# Shaping a minibinder against an HNH endonuclease

The target is an HNH endonuclease from Caloramator, possibly a single domain of it. Its site combines a hydrophobic helical patch with strands and loops bearing aromatic and charged side chains.

Target sequence: MFIDPKFKIALKCKECGKFKVFDIDLFKEKLGSFHCDCKNNILNYGIKGANIILEADCVFCNKKHRLKFKVRDIIEKPLKIINCPFTDFEIIFAGKNNSVDDIISKYESDMIELLKLLGFDIQVNLRRF

Starting binder, 93 residues: NRLREIHKEAKKDLKEIKKEASEKLGNDPKLDKKFEKVLKAMDKIFEKFRKLRKKKKKKSDDDDKHDERMFKGDLLNLIFEFRVFVKKEIRKQ

This is the structural model for those sequences.
């Protein structure tokens, strides 16, 4: 009971462009698959020993990444930001409480400003915070 | 300079995506219109960062790298938005 195994994880769906936020409880499920509303499988995870393995498609390099971290580095921190190994841009956000929701809101605000300057329909490409 | 190199590479990537999309969608006017819109957006962002860099009298390696990262991020986001558009059009077929 000294470590809370619950956290949120968020990333963009490669197929529809929406941010999706998922709740993970490592004491309940050691393995999981998460899907977007558009049915695309966005994220898979599994526990192996003291490590968590994440599998996700990257929206920046358009490749599938299989990433390995210590479980402690995710569940003991308020926010863990995971970067694409090729572009070094932020692709996956894992954290406690509102930390994931807050950083997604910042990223979505930045995207709104970009799309507004360019005349794109901003509501089609944004996920609810 | 590096802003220009980043700009050129992003446009090349966008053109490759458009070429592949045309193989699946044919001569689709919506594809052409969106492609040109994204190209114009990349040009506008490039000019924005050029003007910002020109206004900075005090240049450092950290400032240059920060500007280049922000610029590249905006371009990668536009490329991603174009990829999503293409996927949606292909699904309509």
């Amino acid at each position: 009971m000294f470590i809370d195994p619950k956290f949120k994880i968020a990333l963009k769906c490669k197929e529809c462009g929406k941010f999706k936020v998922f709740d993970i409880d490592l004491f309940k499920e050691k393995l999981g698959s998460f899907h977007c509303d558009c049915k695309n499988n966005i994220l898979n995870y599994g526990i192996k020993g003291a490590n968590i393995i994440l599998e996700a498609d990257c929206v920046f390099c358009n490749k599938k990444h299989r990433l390995k971290f210590k479980v402690r580095d995710i569940i003991e921190k308020p926010l863990k930001i995971i970067n694409c190994p090729f572009t070094d841009f932020e692709i996956i956000f894992a954290g406690k409480n509102n930390s994931v929701d807050d950083i997604i809101s910042k990223y979505e605000s930045d995207m709104i400003e970009l799309l507004k300057l360019l005349g794109f329909d901003i509501q089609v490409n944004l996920r609810r915070f | 300079n590096r802003l220009r190199e980043i700009h050129k590479e992003a446009k090349k990537d966008l053109k490759e995506i458009k070429k592949e999309a045309s193989e699946k969608l044919g001569n689709d006017p919506k594809l052409d219109k969106k492609f040109e819109k994204v190209l114009k957006a990349m040009d506008k962002i490039f000019e924005k960062f050029r003007k910002l860099r020109k206004k900075k009298k005090k240049k450092s390696d950290d400032d240059d790298k920060h500007d280049e990262r922000m610029f590249k991020g905006d371009l990668l986001n536009l490329i991603f938005e174009f990829r999503v558009f293409v996927k949606k059009e292909i699904r309509k077929q």

The structures and binding effects described here are computed, not measured. Each variant edits the best binder so far, called the parent. Edited residues belong to the binder, and the partners they touch belong to the target.

## Helix 3 and its neighbors

We begin with isoleucine 45 to valine, phenylalanine 80 to glutamate, lysine 87 to arginine and arginine 91 to methionine. Ile45 rests on Leu114 and Leu118, Phe80 on Lys14, Gly17 and Val59, and both basic residues pair with Glu15. As a result of these edits, much predicted affinity is lost. No reliable pose emerges, perhaps because hydrophobic packing and a salt bridge suffer together.

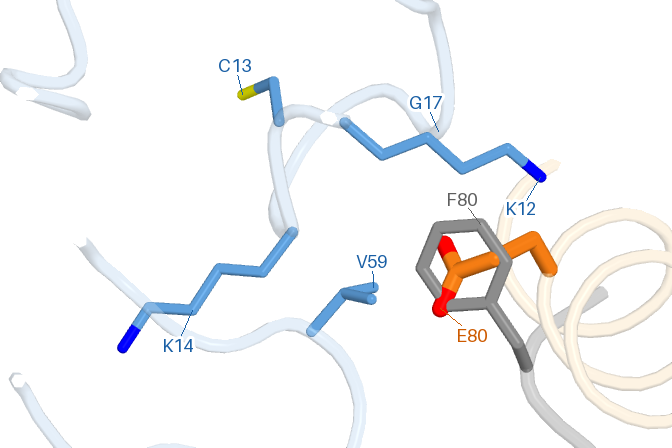
Phenylalanine 80 to glutamate near target Lys14, Gly17 and Val59, with the old side chain gray, the new orange and the target blue. In every panel, a dashed line is a polar contact in that particular model; the text counts only contacts that most of the models share.

Next come lysine 34 to valine, leucine 76 and asparagine 77 to tryptophan, and arginine 91 to lysine. Lys34 grazes Phe120, Leu76 nestles against Phe60, Thr87 and Phe89, Asn77 meets Met111, and Arg91 holds Glu15. The model expects binding to fall sharply. Placement becomes uncertain; adjacent tryptophans may be too bulky.

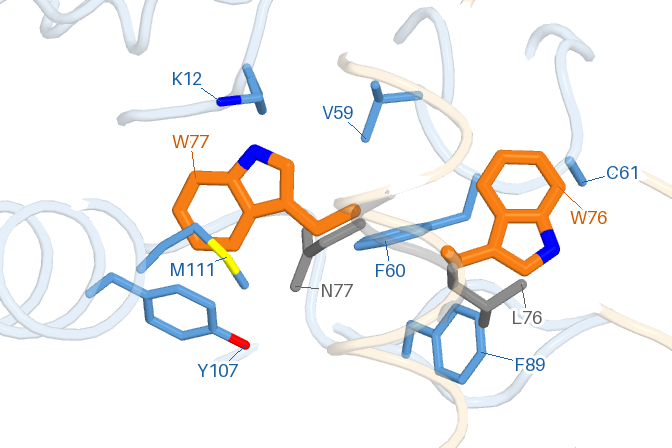
Leucine 76 and asparagine 77 to tryptophan near target Phe60, Phe89 and Met111.

Consider alanine 41 and isoleucine 45 to methionine, glycine 73 to phenylalanine and lysine 87 to tryptophan. Ala41 and Ile45 share Leu118, Gly73 skims Phe89, and Lys87 binds Glu15 and the Lys14 backbone. When you put these in, predicted affinity plunges. The complex is poorly defined, and tryptophan cannot replace lysine's salt bridge.

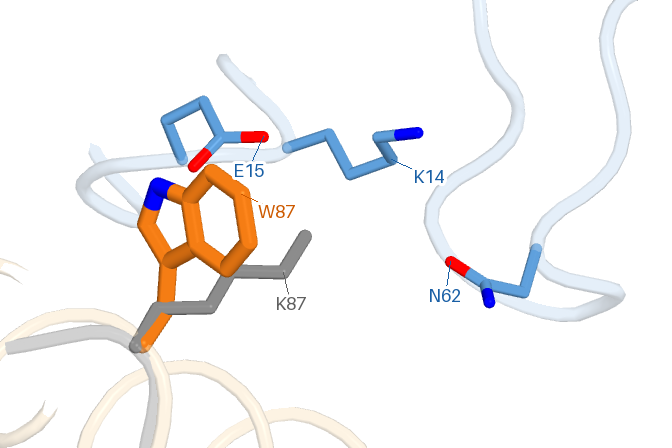
Lysine 87 to tryptophan, overlaid on the parent's pose, near target Lys14, Glu15 and Asn62.

Now take valine 38 to threonine, glycine 73 to leucine, leucine 78 to phenylalanine and phenylalanine 80 to methionine. The originals face Phe120, Phe89, Leu118 and Val59, respectively. There is reason to expect much weaker binding. No dependable pose remains, suggesting that shape matters as well as hydrophobicity.

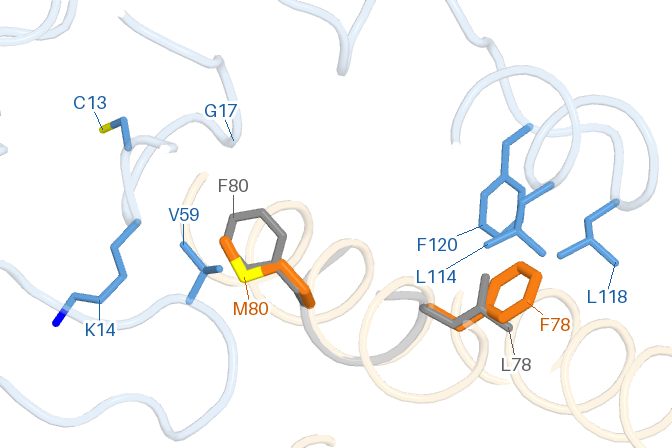
Leucine 78 to phenylalanine and phenylalanine 80 to methionine, overlaid on the parent's pose, near target Leu118 and Val59.

Another variant combines lysine 48 to isoleucine, arginine 69 to lysine, phenylalanine 80 to tyrosine and glutamate 81 to arginine. Lys48 has no stable partner, Arg69 engages Asp88, Phe89 and Glu90, Phe80 covers Val59, and Glu81 brushes Lys12 and Met111. Predicted affinity is largely lost, along with any clear pose. Arg81 might repel the target's Lys12.

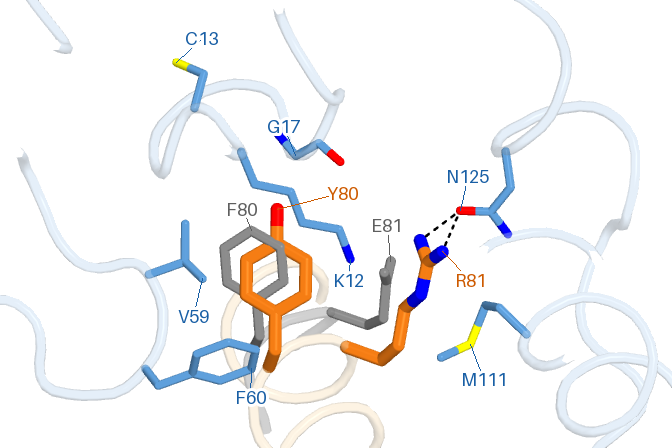
Phenylalanine 80 to tyrosine and glutamate 81 to arginine near target Lys12, Val59 and Met111.

## The target's helical patch

Lysine 34 to methionine comes with lysine 65 to arginine. Lys34, on helix 2, only grazes Phe120, and Lys65 has no lasting contact. For this pair, the model expects binding to rise, and the variant becomes the parent. Met34 settles onto Phe120 while Arg65 stays free. Binder Lys37 moves from Phe120 to Leu118, Val38 gains Leu118, and Ala41 gains Leu117. A flexible, uncharged side chain probably suits the aromatic ring, though the edits are not tested separately.

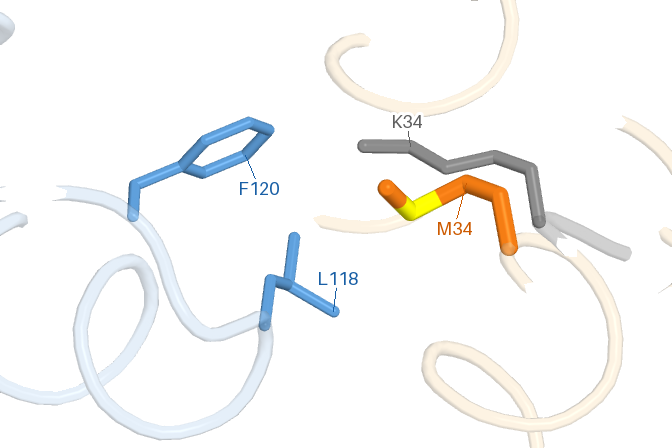
Lysine 34 to methionine near target Leu118 and Phe120.

Next are lysine 19 to glutamine, phenylalanine 46 to leucine, lysine 59 to alanine and aspartate 74 to lysine. Only Asp74 steadily touches the target, at Leu114. When you make these edits, predicted affinity rises, and all are carried forward. Lys74 keeps that contact and binder Leu78 gains it, although Arg69 loses a salt bridge to Asp88 and Phe80 leaves Lys12. Lysine may suit the site through its longer hydrocarbon stem and the target's nearby Glu113.

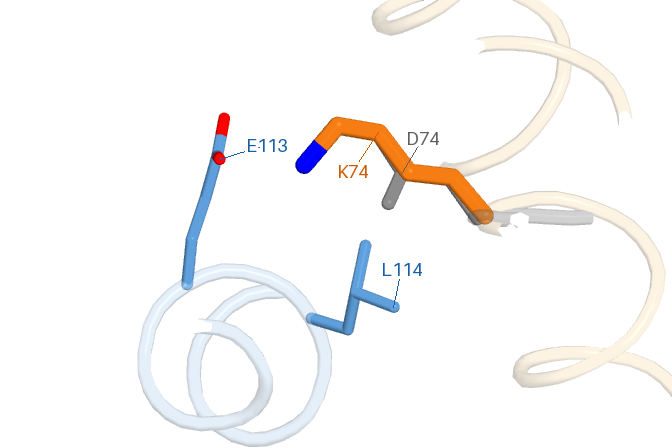
Aspartate 74 to lysine near target Glu113 and Leu114.

Along helix 2, take valine 38 to isoleucine, alanine 41 to glycine, lysine 44 to isoleucine and isoleucine 45 to glutamine. Val38 lies on Leu118, Ala41 and Ile45 lie on Leu117, and Lys44 skims it. We can expect far weaker binding. Ile38 shifts to Phe120, Gly41 and Ile44 make only glancing contacts, and Gln45 retains just Leu114. Poorer coverage of the target's leucines is a likely cause.

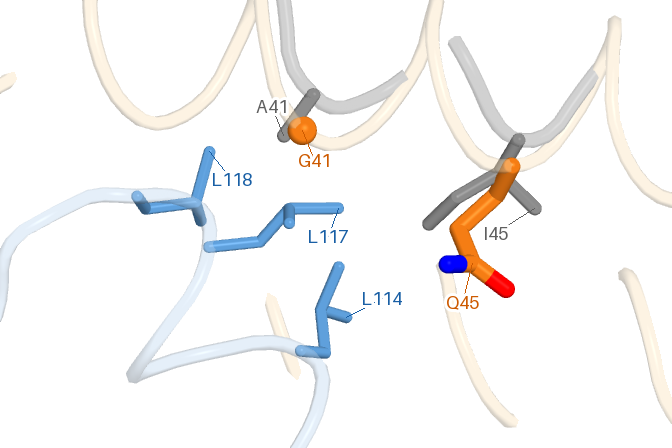
Isoleucine 45 to glutamine and alanine 41 to glycine near target Leu114, Leu117 and Leu118.

Then come lysine 37 to arginine, lysine 48 to leucine, phenylalanine 80 to methionine and lysine 88 to arginine. Lys37 touches Leu118, Lys48 now pairs with Glu113, Phe80 covers Val59, and Lys88 brushes Cys16. As a result, considerable predicted affinity is lost. Arg37 and Leu48 disengage, Met80 meets Lys12 and Val59, and Arg88 approaches Arg128. The broken salt bridge and new repulsion may both contribute.

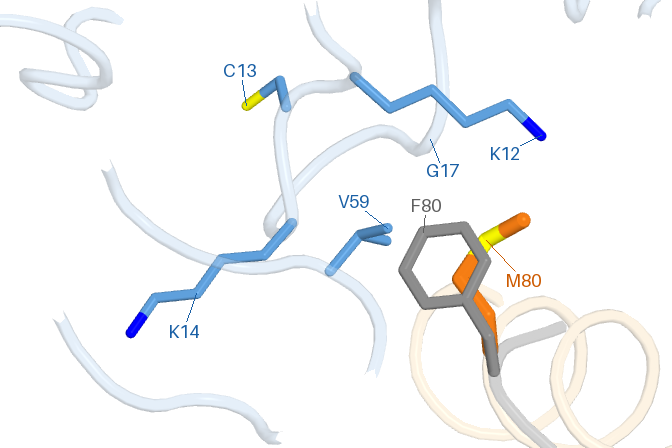
Phenylalanine 80 to methionine near target Lys12, Gly17 and Val59.

Consider methionine 34 to glutamate, glutamate 47 to arginine, lysine 48 to isoleucine and lysine 88 to glutamine. Met34 holds Phe120, Lys48 holds Glu113, Lys88 skims Cys16, and Glu47 is free. The model expects binding to fall. Glu34 leaves Phe120, and Ile48 trades the salt bridge for packing on Leu117, which apparently fails to compensate.

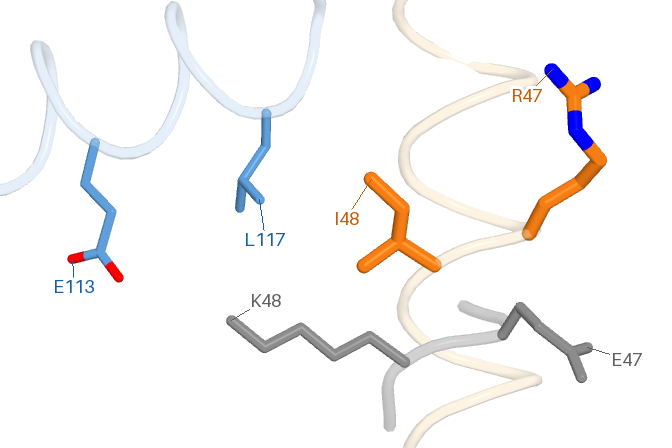
Lysine 48 to isoleucine and glutamate 47 to arginine near target Glu113 and Leu117.

## Along the face of helix 3

Phenylalanine 80 to tyrosine joins lysine 87 to arginine. Phe80 touches Lys14, Gly17 and Val59, while Lys87 engages Lys14, Glu15 and Asn62. When you introduce both, predicted affinity drops steeply. Yet Arg87 keeps lysine's partners, and Tyr80 adds hydrogen bonds to the Cys13 and Gly17 backbone. The contacts do not explain this loss.

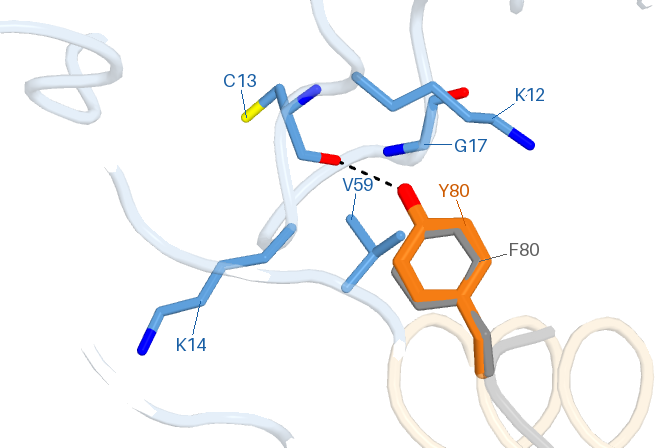
Phenylalanine 80 to tyrosine near target Cys13, Gly17 and Val59.

Now take leucine 76 to tyrosine, asparagine 77 to methionine, leucine 78 to isoleucine and valine 84 to histidine. Leu76 and Asn77 share Phe60, Leu78 spans Leu114 and Leu118, and Val84 meets Cys16. There is reason to expect far weaker binding. The binder has no convincing placement, perhaps because these closely fitted positions resist reshaping.

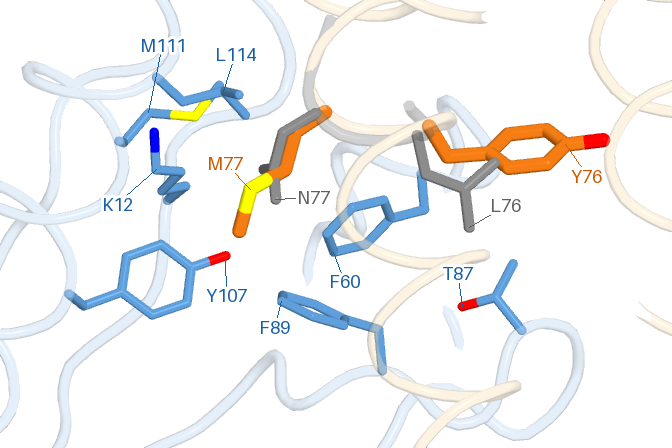
Leucine 76 to tyrosine and asparagine 77 to methionine near target Phe60, Phe89 and Met111.

Next come lysine 18 to arginine, glutamine 19 to lysine, lysine 74 to proline and isoleucine 79 to threonine. Only Lys74 has a steady partner, Leu114. Through these edits, much predicted affinity is lost. Pro74 still reaches Leu114, but the pose shifts and binder Met34 leaves Phe120. Proline lacks a backbone amide hydrogen and may distort helix 3.

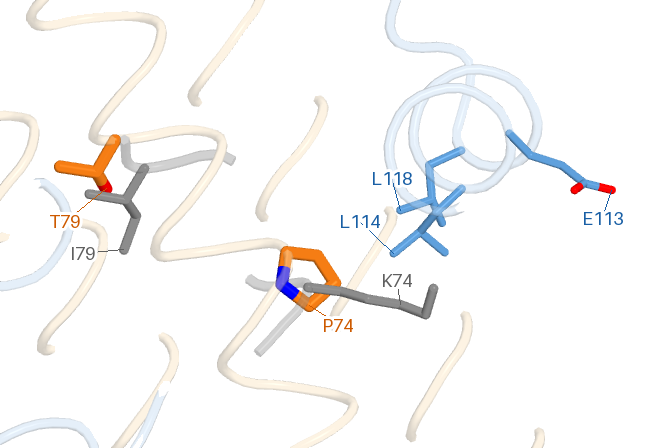
Lysine 74 to proline and isoleucine 79 to threonine near target Glu113, Leu114 and Leu118.

Another variant brings arginine 69 to phenylalanine, asparagine 77 to aspartate, valine 84 to isoleucine and lysine 88 to phenylalanine. Arg69 pairs with Glu90, Asn77 lies against Phe60 and Met111, and Val84 and Lys88 face Cys16. The model expects binding to fall heavily. The pose is unresolved; losing a salt bridge while placing charge against hydrophobic residues is probably costly.

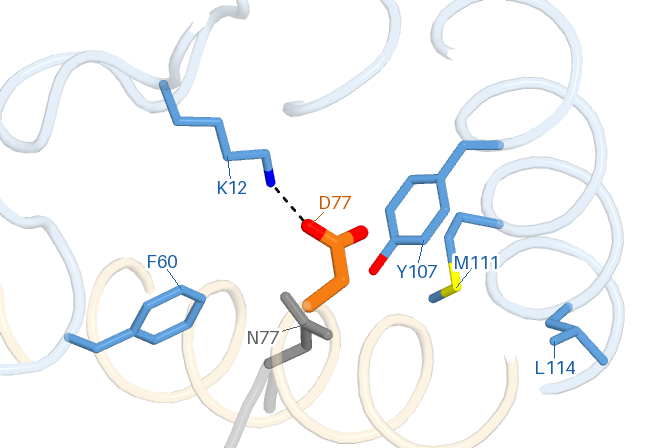
Asparagine 77 to aspartate near target Phe60 and Met111.

## The target's acidic loops

Arginine 69 to methionine accompanies arginine 83 to alanine. Arg69 hydrogen-bonds to the Asp88 backbone, lies on Phe89 and pairs with Glu90; Arg83 rests on Asn62. When you make both edits, predicted affinity collapses. No trustworthy pose survives. Methionine cannot reproduce arginine's polar bonds, though trimming Arg83 may also matter.

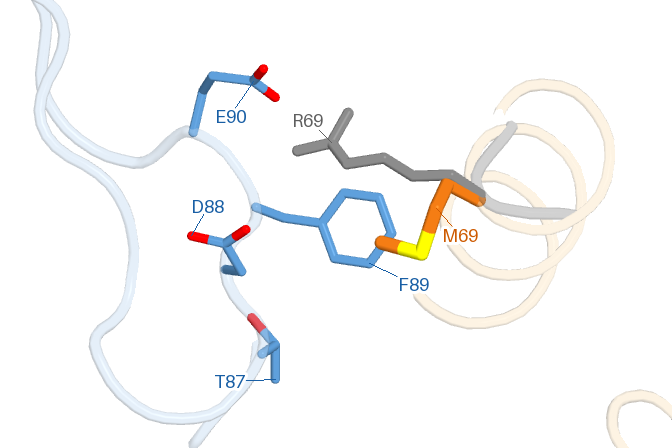
Arginine 69 to methionine, overlaid on the parent's pose, near target Asp88, Phe89 and Glu90.

Consider lysine 44 to arginine, arginine 69 to isoleucine, valine 84 to asparagine and arginine 91 to glutamate. Lys44 grazes Leu117, Val84 touches Cys16, and the arginines pair with Glu90 and Glu15, respectively. Binding is expected to be much weaker. Placement is again doubtful, and Glu91 would likely repel the target's Glu15.

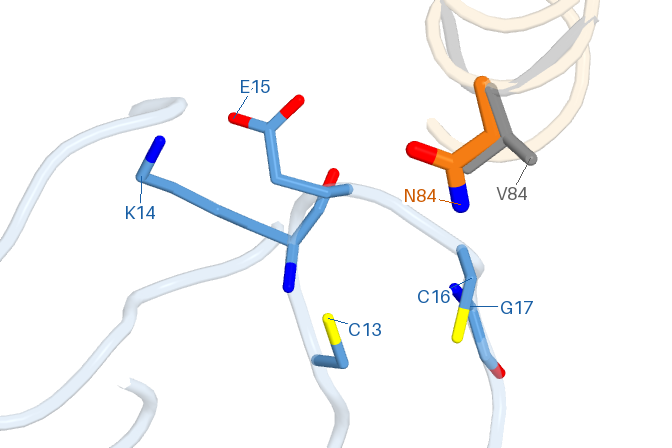
Valine 84 to asparagine, overlaid on the parent's pose, near target Glu15 and Cys16.

Then come alanine 41 to aspartate, lysine 44 to glutamate, arginine 69 to lysine and leucine 78 to methionine. Ala41 and Lys44 face Leu117, Arg69 binds the Glu90 loop, and Leu78 covers Leu114 and Leu118. As a result, predicted affinity is greatly reduced, with no settled pose. Acids probably suit the leucine patch poorly, and lysine may not match arginine's hydrogen bonding.

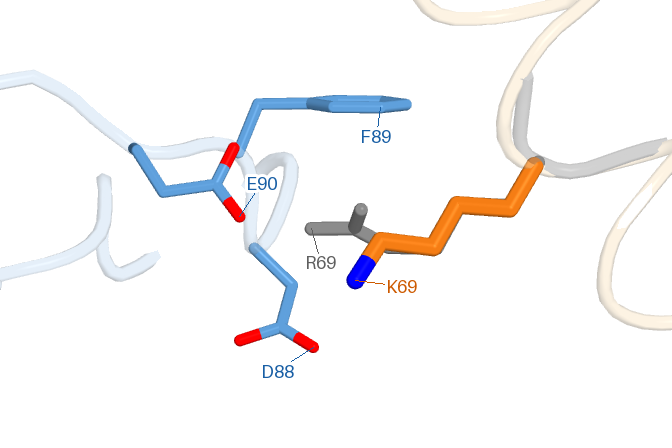
Arginine 69 to lysine, overlaid on the parent's pose, near target Asp88, Phe89 and Glu90.

## Around the target's Leu117 and Val59

Take alanine 41 to leucine, lysine 44 to proline, lysine 48 to methionine and arginine 83 to asparagine. Ala41 and Lys44 face Leu117, Lys48 pairs with Glu113, and Arg83 meets Asn62. The model expects binding to fall steeply. The binder adopts a different pose in which none of the new residues holds a contact, possibly because proline disrupts helix 2.

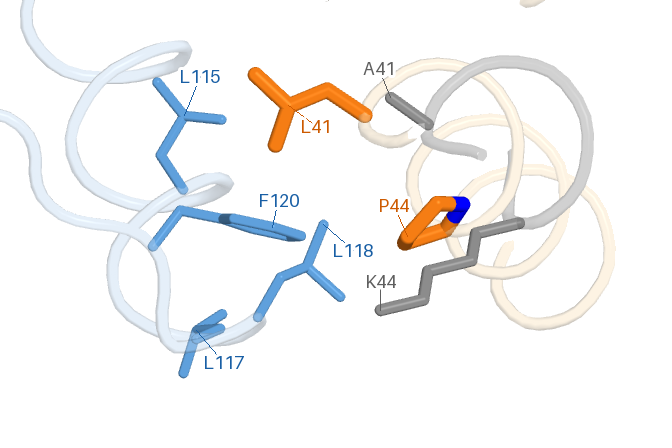
Alanine 41 to leucine and lysine 44 to proline near target Leu117, Leu118 and Phe120.

Now combine histidine 7 to tryptophan, alanine 21 to glycine, isoleucine 45 to leucine and phenylalanine 80 to alanine. His7 and Ala21 lie off the interface on helix 1, Ile45 covers Leu114 and Leu117, and Phe80 touches Lys14, Gly17 and Val59. When you put these in, predicted affinity rises, and the edits are kept. Leu45 preserves isoleucine's contacts, while Ala80 touches only Val59. The ring appears dispensable, and removing it may ease crowding, but no edit is isolated.

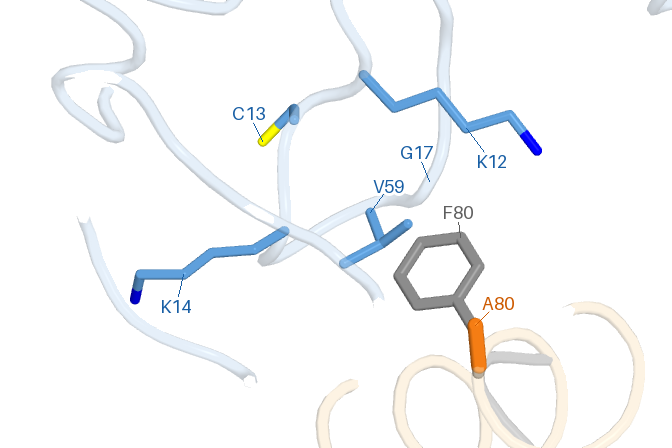
Phenylalanine 80 to alanine near target Lys14, Gly17 and Val59.

## What the target wants

That variant is the best overall, with a confidently modeled interface and far stronger predicted binding than the start.

Final binder: NRLREIWKEAKKDLKEIKQEGSEKLGNDPKLDKMFEKVLKAMDKLLEKFRKLRKKKKKASDDDDRHDERMFKGKLLNLIAEFRVFVKKEIRKQ

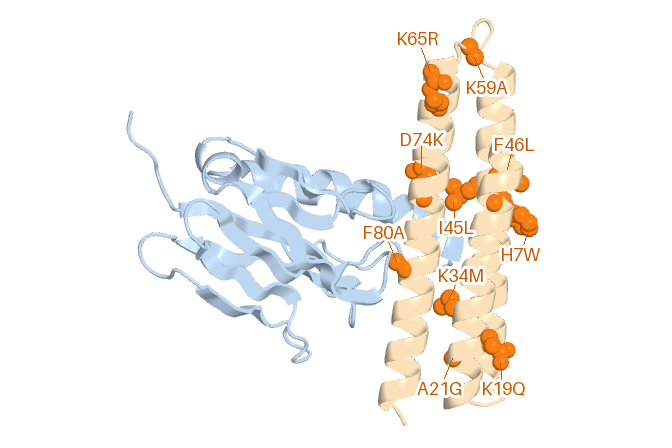
The final complex, with the target pale blue, the binder pale orange and side chains that differ from the start as orange spheres.

The predictions favor hydrophobic binder residues against the target's helical patch: Met34 on Phe120, Val38 and Leu78 on Leu118, and Ala41 and Leu45 on Leu117. Along helix 3, they favor Leu76 against Phe60 and Phe89, neutral Asn77 against Met111, and compact Ala80 and Val84 against Val59 and Cys16.

Around this core, they favor positive side chains facing the target's acids: Lys48 and Lys74 at Glu113, Arg69 at Glu90, and Lys87 and Arg91 at Glu15.

They disfavor replacing Arg69, enlarging positions 76 and 77, putting acids against hydrophobic surfaces and placing proline in the contacting helices. Because edits always come in groups, each preference remains an inference.